# Reading substitutions in a minibinder against a bacterial HEAT repeat protein

The target is a bacterial HEAT repeat-containing protein, or possibly one domain of it: MKPDRAEVSDKELKRVIADFLDMGHVENIVAMFLREPRYYAWTGEILHDERLSVRLGVMVLFEELQLVDPENLHLAIASLAEVVRHGQPLYRGEAVSLLGVINTCDARYIIERALDDEDVHVREMAKLTLADMI

The starting design is a minibinder of 91 residues: NKRELLSQEEFEELDKVFDKIFEHGKNLDILESYLKELVEKSKGDKALLQKIKYLLFVVKYYKSKGETSVFQEVIDILKFVQKNLRKAMAQ

All structures and binding changes here are computed by a model, not measured.

The site is mostly helical. Target Leu52, Leu56, Met59 and Val60 form a hydrophobic patch bordered by Glu63, while Pro89, Leu90, Gly93, His121 and Met125 form another. The binder lays helix 3 across both, with its Tyr54 on the first and its Phe57 and Tyr61 on the second. Binder Lys51, Lys53 and Lys60 form salt bridges with target Glu63, Asp132 and Glu124, respectively. From helix 4, binder Glu73 and Ile77 reach target Leu52.

## Round 1: V58F/E73I

V58F/E73I ranks far worse than the starting design. On binder helix 3, Phe58 keeps valine's contact with target Leu52 and adds Leu90. On helix 4, Ile73 still meets target Leu52 but cannot make glutamate's hydrogen bond to its backbone. Either the lost bond or crowding by the ring could be responsible.

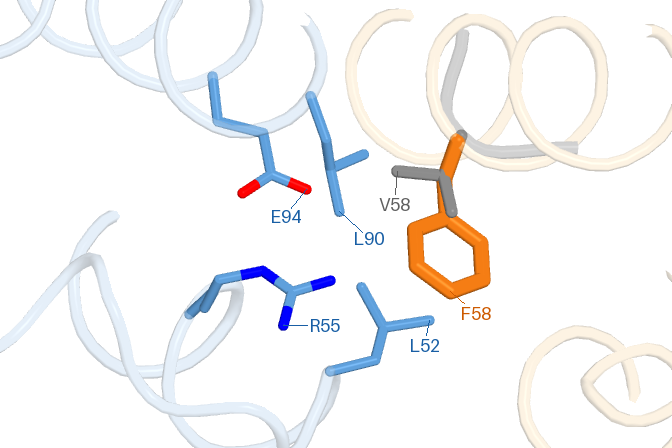
V58F, with the old side chain in gray, the new one in orange, and target Leu52, Arg55, Leu90 and Glu94 in blue. Here and below, any dashes link polar atoms that lie close in one sampled model; the text goes by what most predictions agree on, which may be fewer bonds.

## Round 2: F57L/S64F

With F57L/S64F, computed binding goes down sharply from the start. Binder Phe57 spans target Leu90, Gly93, His121 and Met125, of which leucine keeps only Met125. Farther along helix 3, Phe64 rests against target His121, which serine only grazes. That gain apparently cannot make up for the lost coverage.

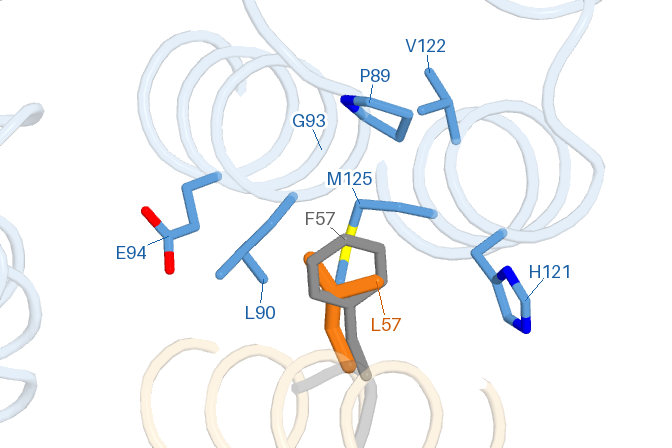
F57L among target Leu90, Gly93, His121 and Met125.

## Round 3: K46E/F57N

K46E/F57N ranks far below the start. Binder Glu46, on helix 3, loses lysine's faint contact with target Asp132, and the small, polar Asn57 holds only target Met125. Binder Lys51 also parts from target Leu56 and Glu63. Lost aromatic packing is a likely cost, though the charge reversal may contribute.

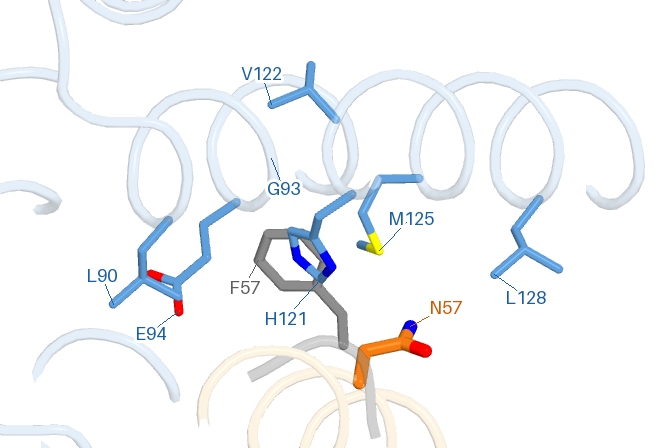
F57N with target Leu90, Gly93, His121 and Met125 around it.

## Round 4: Y61F/S64L

The pair Y61F/S64L ranks worse than the start. Without its hydroxyl, the binder's ring at 61 stays on target Pro89 and Leu90 but leaves His121, which binder Leu64 now touches instead. Binder Lys51 loses target Leu56. Making this end of helix 3 more hydrophobic does not pay here, although the two effects cannot be separated.

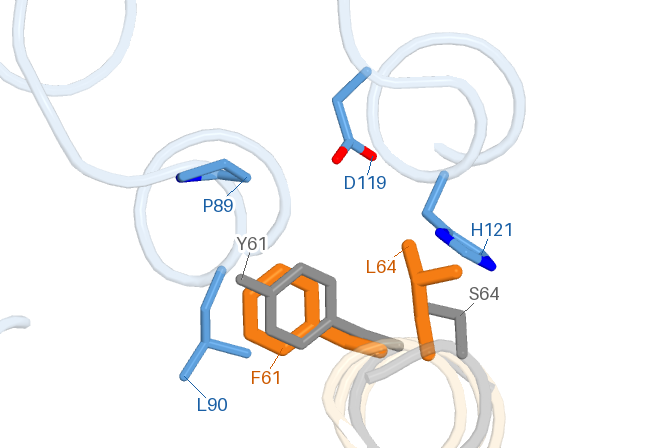
Y61F/S64L beside target Pro89, Leu90, Asp119 and His121.

## Round 5: K46R/S64V

K46R/S64V leaves computed binding about where it starts. Binder Arg46 keeps the positive charge and, like lysine, only brushes target Asp132. Binder Val64 settles against target His121, while the salt bridge from binder Lys51 to target Glu63 disappears. Gain and loss may cancel, or both may matter little.

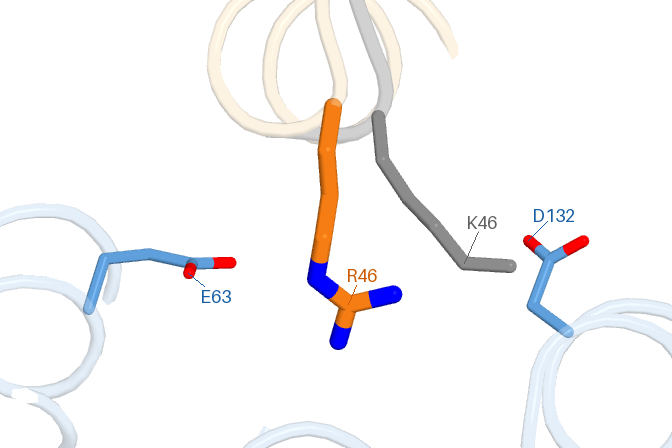
K46R shown with target Glu63 and Asp132.

## Round 6: L55I/F57L

Computed binding goes down from the start with L55I/F57L. On helix 3, binder position 55 trades a glancing contact with target Leu52 for one with Leu56. Binder Leu57 lies against target Glu124, Met125 and Leu128, away from Leu90, Gly93 and His121, and binder Lys51 loses target Leu56. A branched side chain seems a poor stand-in for the flat ring at 57.

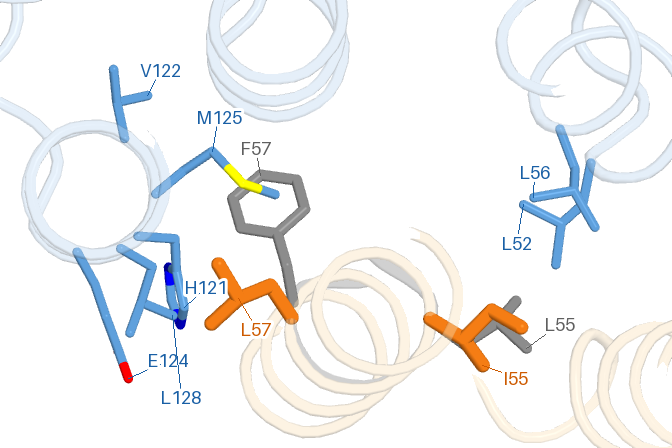
L55I/F57L with target Leu52, Leu56, Glu124, Met125 and Leu128.

## Round 7: K53N/F57D

K53N/F57D ranks much worse than the start. Neutral binder Asn53 gives up the salt bridge to target Asp132, binder Asp57 retains only target Met125, and binder Tyr61 slips off target Pro89. The pair removes a favorable charge and puts a carboxylate on a largely nonpolar surface, and both are plausible costs.

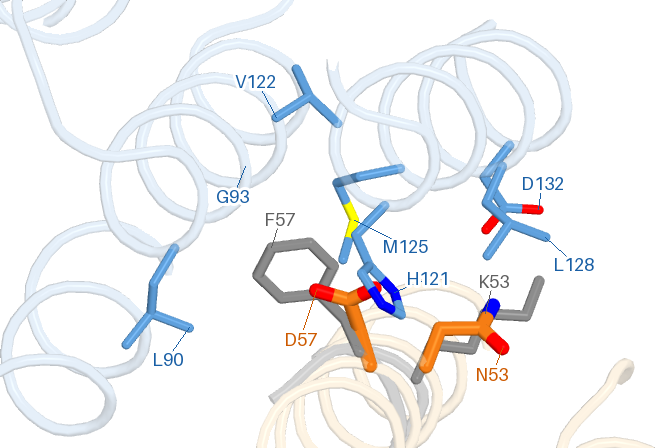
K53N/F57D near target Leu90, His121, Met125 and Asp132.

## Round 8: Y54S/S64H

Against the start, Y54S/S64H ranks worse. Binder Tyr54 covers target Leu52, Leu56 and Met59 and both touches and hydrogen-bonds to Glu94. Serine replaces all this with a hydrogen bond to target Ser97, while binder His64 leans on target His121. These new contacts probably cannot repay the loss of a large ring.

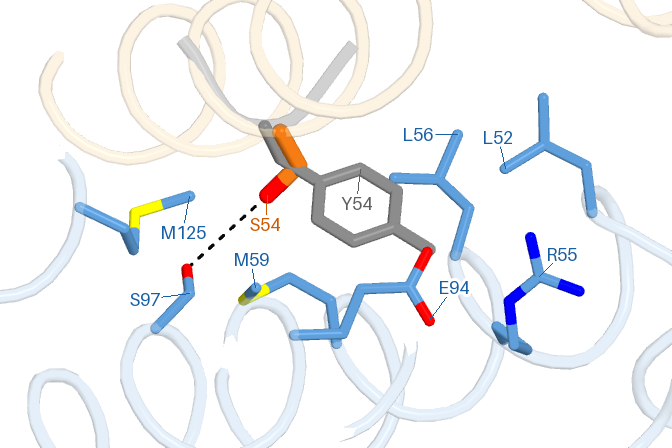
Y54S amid target Leu52, Leu56, Met59, Glu94 and Ser97.

## Round 9: F57Y

F57Y ranks level with the start, which remains the best design so far. Binder Tyr57 preserves phenylalanine's contacts, adds target Glu94, and hydrogen-bonds to the target backbone at Pro89, Leu90 and Gly93. A hydroxyl must shed water to enter an interface, so its new bonds may only cover that cost.

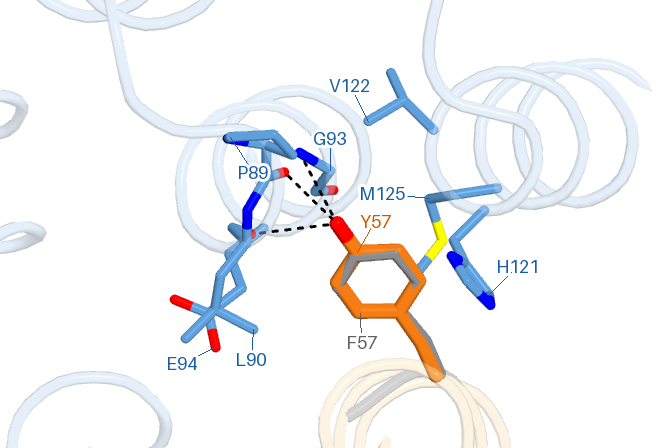
F57Y against target Pro89, Leu90, Gly93, Glu94, His121 and Met125.

## Round 10: L14A/Y54F

With L14A/Y54F, computed binding goes up, and both substitutions are carried forward in the best design so far. Binder position 14, on helix 1, has no lasting target contact before or after. Binder Phe54 loses the hydrogen bond to target Glu94 but still touches that residue, Leu56 and Met59, and exchanges Leu52 for Arg55.

Binder Ala47 and Lys51 also close up against target Glu63, and binder Val58 reaches target Leu90. The plain ring may let helix 3 seat more snugly, though an indirect effect of Ala14 is possible.

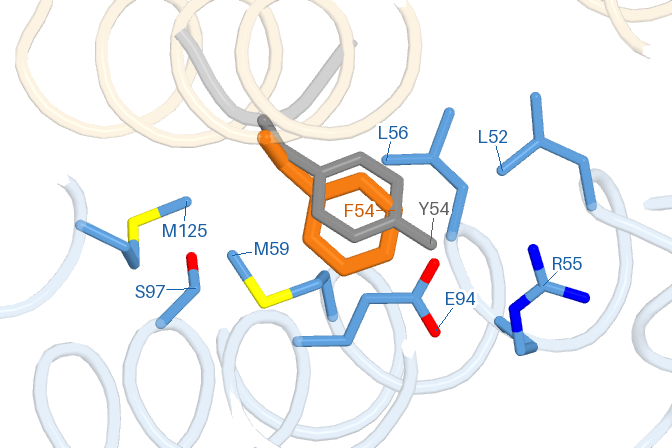
Y54F among target Leu52, Arg55, Leu56, Met59 and Glu94.

## Round 11: E37K/Y62H

Adding E37K/Y62H makes little difference to the ranking, and neither substitution is kept. Binder position 37, on helix 2, makes no stable target contact with either charge. On helix 3, binder His62 only skims target Leu90, where tyrosine sits firmly, which suggests that this contact is a minor one.

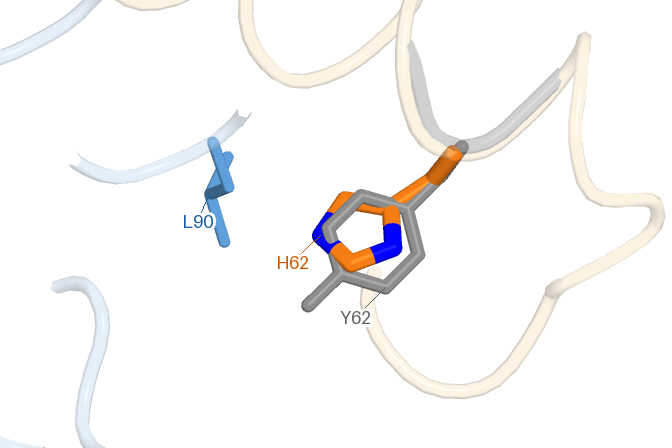
Y62H next to target Leu90.

## Round 12: K51L

K51L ranks far better than the round 10 design and joins the best design so far. Binder Lys51 touches target Leu56 and pairs with Glu63, whereas leucine nestles against Met59, Val60 and Glu63. Binder Lys46, Gln50 and Leu55 gain contacts with target Asp132, Val101 and Leu56, respectively, while binder Val58 leaves target Leu90.

This substitution stands alone, so it earns the credit. Covering the hydrophobic patch may be worth more here than a salt bridge that competes with water.

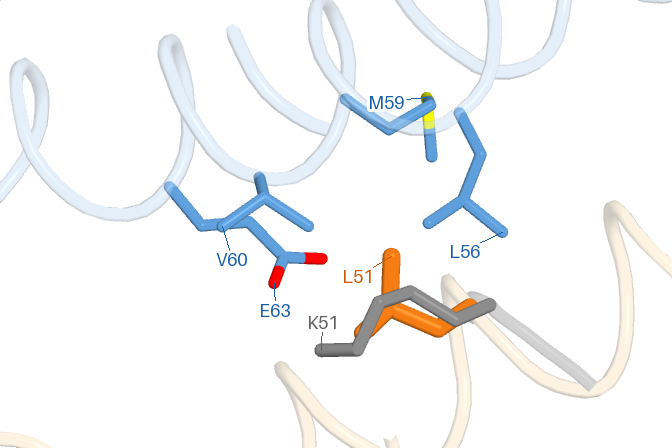
K51L facing target Leu56, Met59, Val60 and Glu63.

## Round 13: G25A/L51D

Computed binding goes down steeply when G25A/L51D is added to the round 12 design. Binder Asp51 trades leucine's contacts for target Leu56 and sits near the like charge of Glu63. Binder Lys46 and Tyr61 lose target Asp132 and His121, though binder Val58 regains target Leu90.

Binder position 25 lies in a loop with no persistent target contact, but replacing a loop glycine can strain a fold. The drop therefore cannot be assigned to aspartate alone.

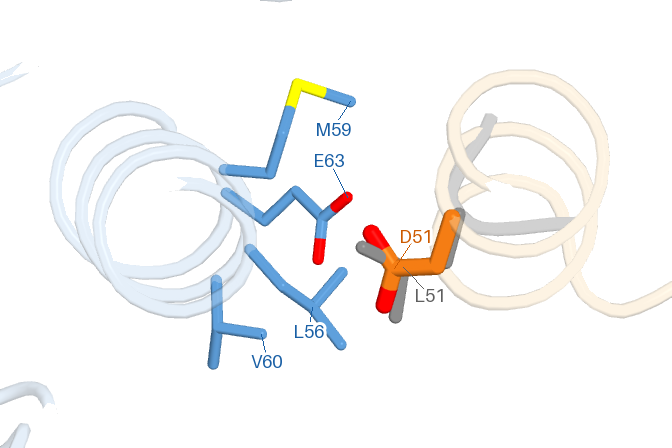
L51D with target Leu56, Met59, Val60 and Glu63.

## Round 14: L55D

L55D ranks far worse than the round 12 design. Binder Leu55 lies against target Leu56, which aspartate hardly reaches. Binder Lys46, Ala47 and Leu51 lose target Asp132, Glu63 and Val60, respectively. New hydrogen bonds from binder Gln50 to target Ser97 and Thr129 do not compensate. A charge is probably costly beside this hydrophobic patch, and it may disturb the binder's own packing.

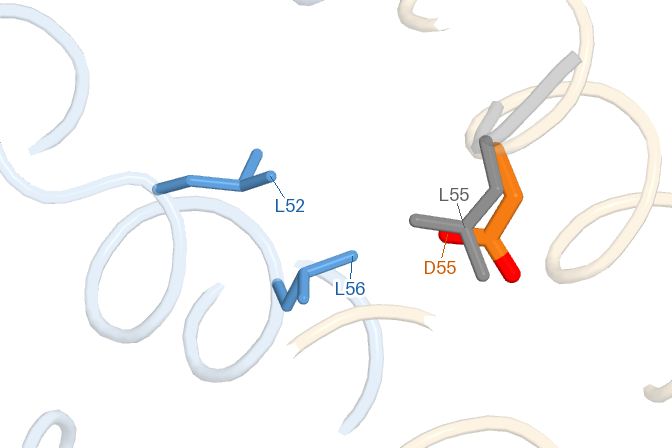
L55D beside target Leu52 and Leu56.

## Round 15: L51D/I77S

L51D/I77S ranks better than the round 12 design, and both substitutions pass into the best design so far. Binder Asp51 again touches target Leu56 and lies near Glu63. On helix 4, Ser77 only grazes target Leu52 and Leu56, where isoleucine fits against both and Ser53. Binder Leu55 shifts from target Leu56 to Leu52, binder Lys46 loses target Asp132, and binder Lys87 gains a salt bridge to target Glu27.

The local contacts do not explain the gain. A smaller residue at 77 might let helix 4 settle differently. Comparison with round 13 shows that the same substitution can appear in opposite outcomes, depending on its partner.

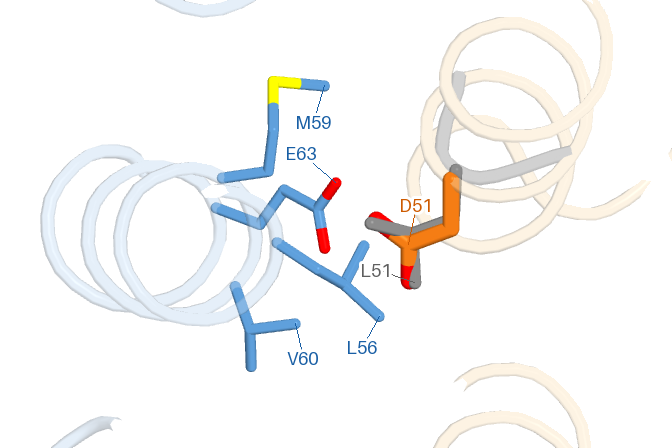
L51D alongside target Leu56, Met59, Val60 and Glu63.

## Round 16: R3V/V70Q

With R3V/V70Q, computed binding falls far below that of the round 15 design. Binder Arg3, in the N-terminal loop, and Val70, on helix 4, lightly touch target Leu67 and Leu52, and neither replacement keeps a stable contact. Binder Asn1, Leu55 and Tyr62 lose target Leu67, Leu52 and Leu90, while binder Gln50 gains target Met59 and Ser97. The faint original contacts hardly account for so large a drop, so the effect may be indirect.

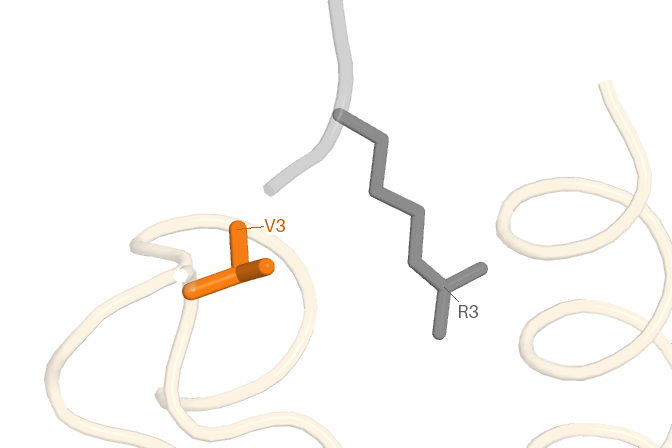
R3V, with the old binder laid onto the new pose and no target residue near enough to draw.

## Round 17: L55F/V81T

L55F/V81T ranks about even with the round 15 design and is not kept. Binder Phe55 meets target Leu56 instead of Leu52, and binder Thr81, on helix 4, skims target Leu56 as valine does. Binder Asp51 loses that leucine, while binder Gln50 gains target Met59 and hydrogen bonds to Ser97. Position 55 seems to accept a larger hydrophobic side chain more readily than a charge.

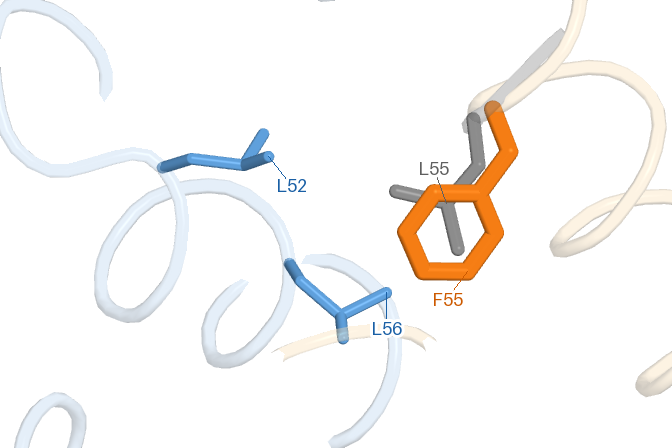
L55F near target Leu52 and Leu56.

## Round 18: Q50V/K53R

Q50V/K53R sends computed binding far down from the round 15 design. On helix 3, binder Gln50 rests on target Val101, while the shorter valine only brushes Met59, Glu63, Ser97 and Val101. Binder Arg53 keeps the salt bridge to target Asp132.

Binder Arg3 gains target Val60 and Glu63, but binder Asn1, Phe80 and Lys87 lose target Leu67, Gly24 and Glu27. Valine's short reach and low helix propensity are plausible causes, though arginine's bulk may share the blame.

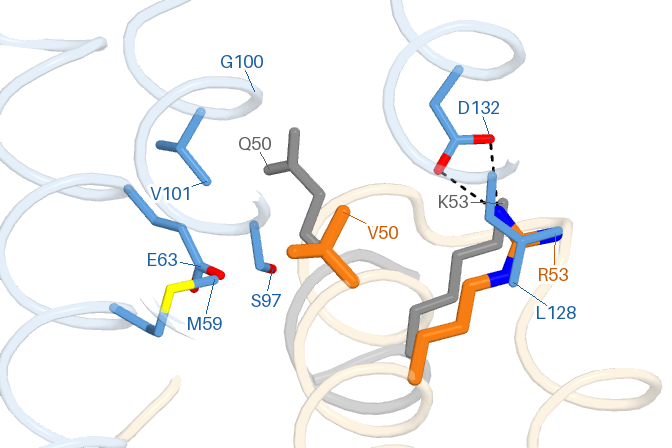
Q50V/K53R with target Met59, Glu63, Ser97, Val101 and Asp132.

## Round 19: F80I

F80I leaves the ranking essentially unchanged from the round 15 design and is not carried forward. Binder Phe80, on helix 4, touches target Gly24 and Val60. Isoleucine holds neither, but binder Val81 closes onto target Leu56. Either the ring contributes little or its neighbor compensates.

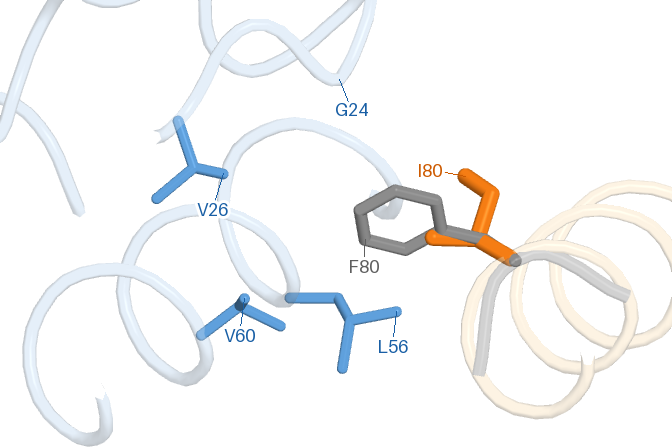
F80I shown with target Gly24, Val26, Leu56 and Val60.

## L14A/K51D/Y54F/I77S

The best design overall comes from round 15. It ranks far better than the start, and its interface is predicted with confidence.

Its sequence is: NKRELLSQEEFEEADKVFDKIFEHGKNLDILESYLKELVEKSKGDKALLQDIKFLLFVVKYYKSKGETSVFQEVIDSLKFVQKNLRKAMAQ

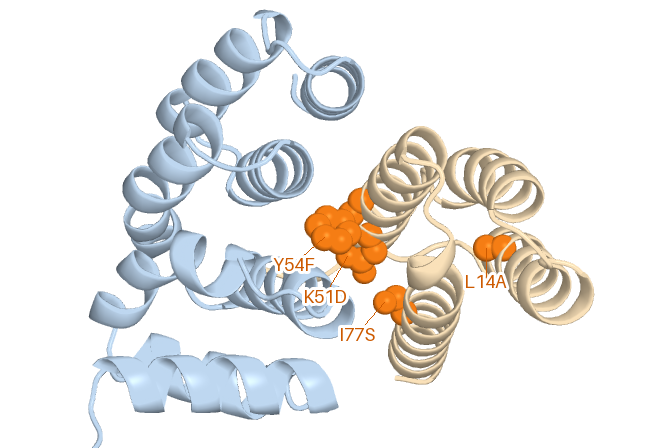
The whole final complex, with the target in pale blue, the binder in pale orange and the side chains of L14A/K51D/Y54F/I77S as orange spheres.

## What this target wants from a binder

The predictions favor an interface carried by aromatic rings on binder helix 3. Position 57 suits phenylalanine or tyrosine, spread over target Leu90, Gly93, His121 and Met125. Every variant with leucine, asparagine or aspartate there ranks lower, though each carries a second substitution. Binder position 54 suits a ring over target Leu56 and Met59, with phenylalanine in the top designs. Binder position 55 favors a hydrophobic residue such as leucine or phenylalanine, and aspartate there is best avoided.

Binder position 51 depends on context. Leucine ranks far above lysine, yet the top design pairs Asp51 with Ser77 despite the nearby target Glu63. That pair is best treated as a unit.

Around this core, the predictions favor keeping binder Gln50 against target Val101, Lys53 paired with target Asp132, Tyr61 over target Pro89 and Leu90, and Glu73 bonded to the backbone of target Leu52. Binder Arg3, Gly25, Val58 and Val70 are also safer left alone. All of this peripheral evidence comes from paired substitutions. Binder positions 37, 62, 80 and 81 tolerate the changes tried, while larger residues at 64 reach target His121 with no evident benefit. Extra hydrogen bonds do not reliably raise computed binding, and the predictions disfavor trading the central hydrophobic packing for them.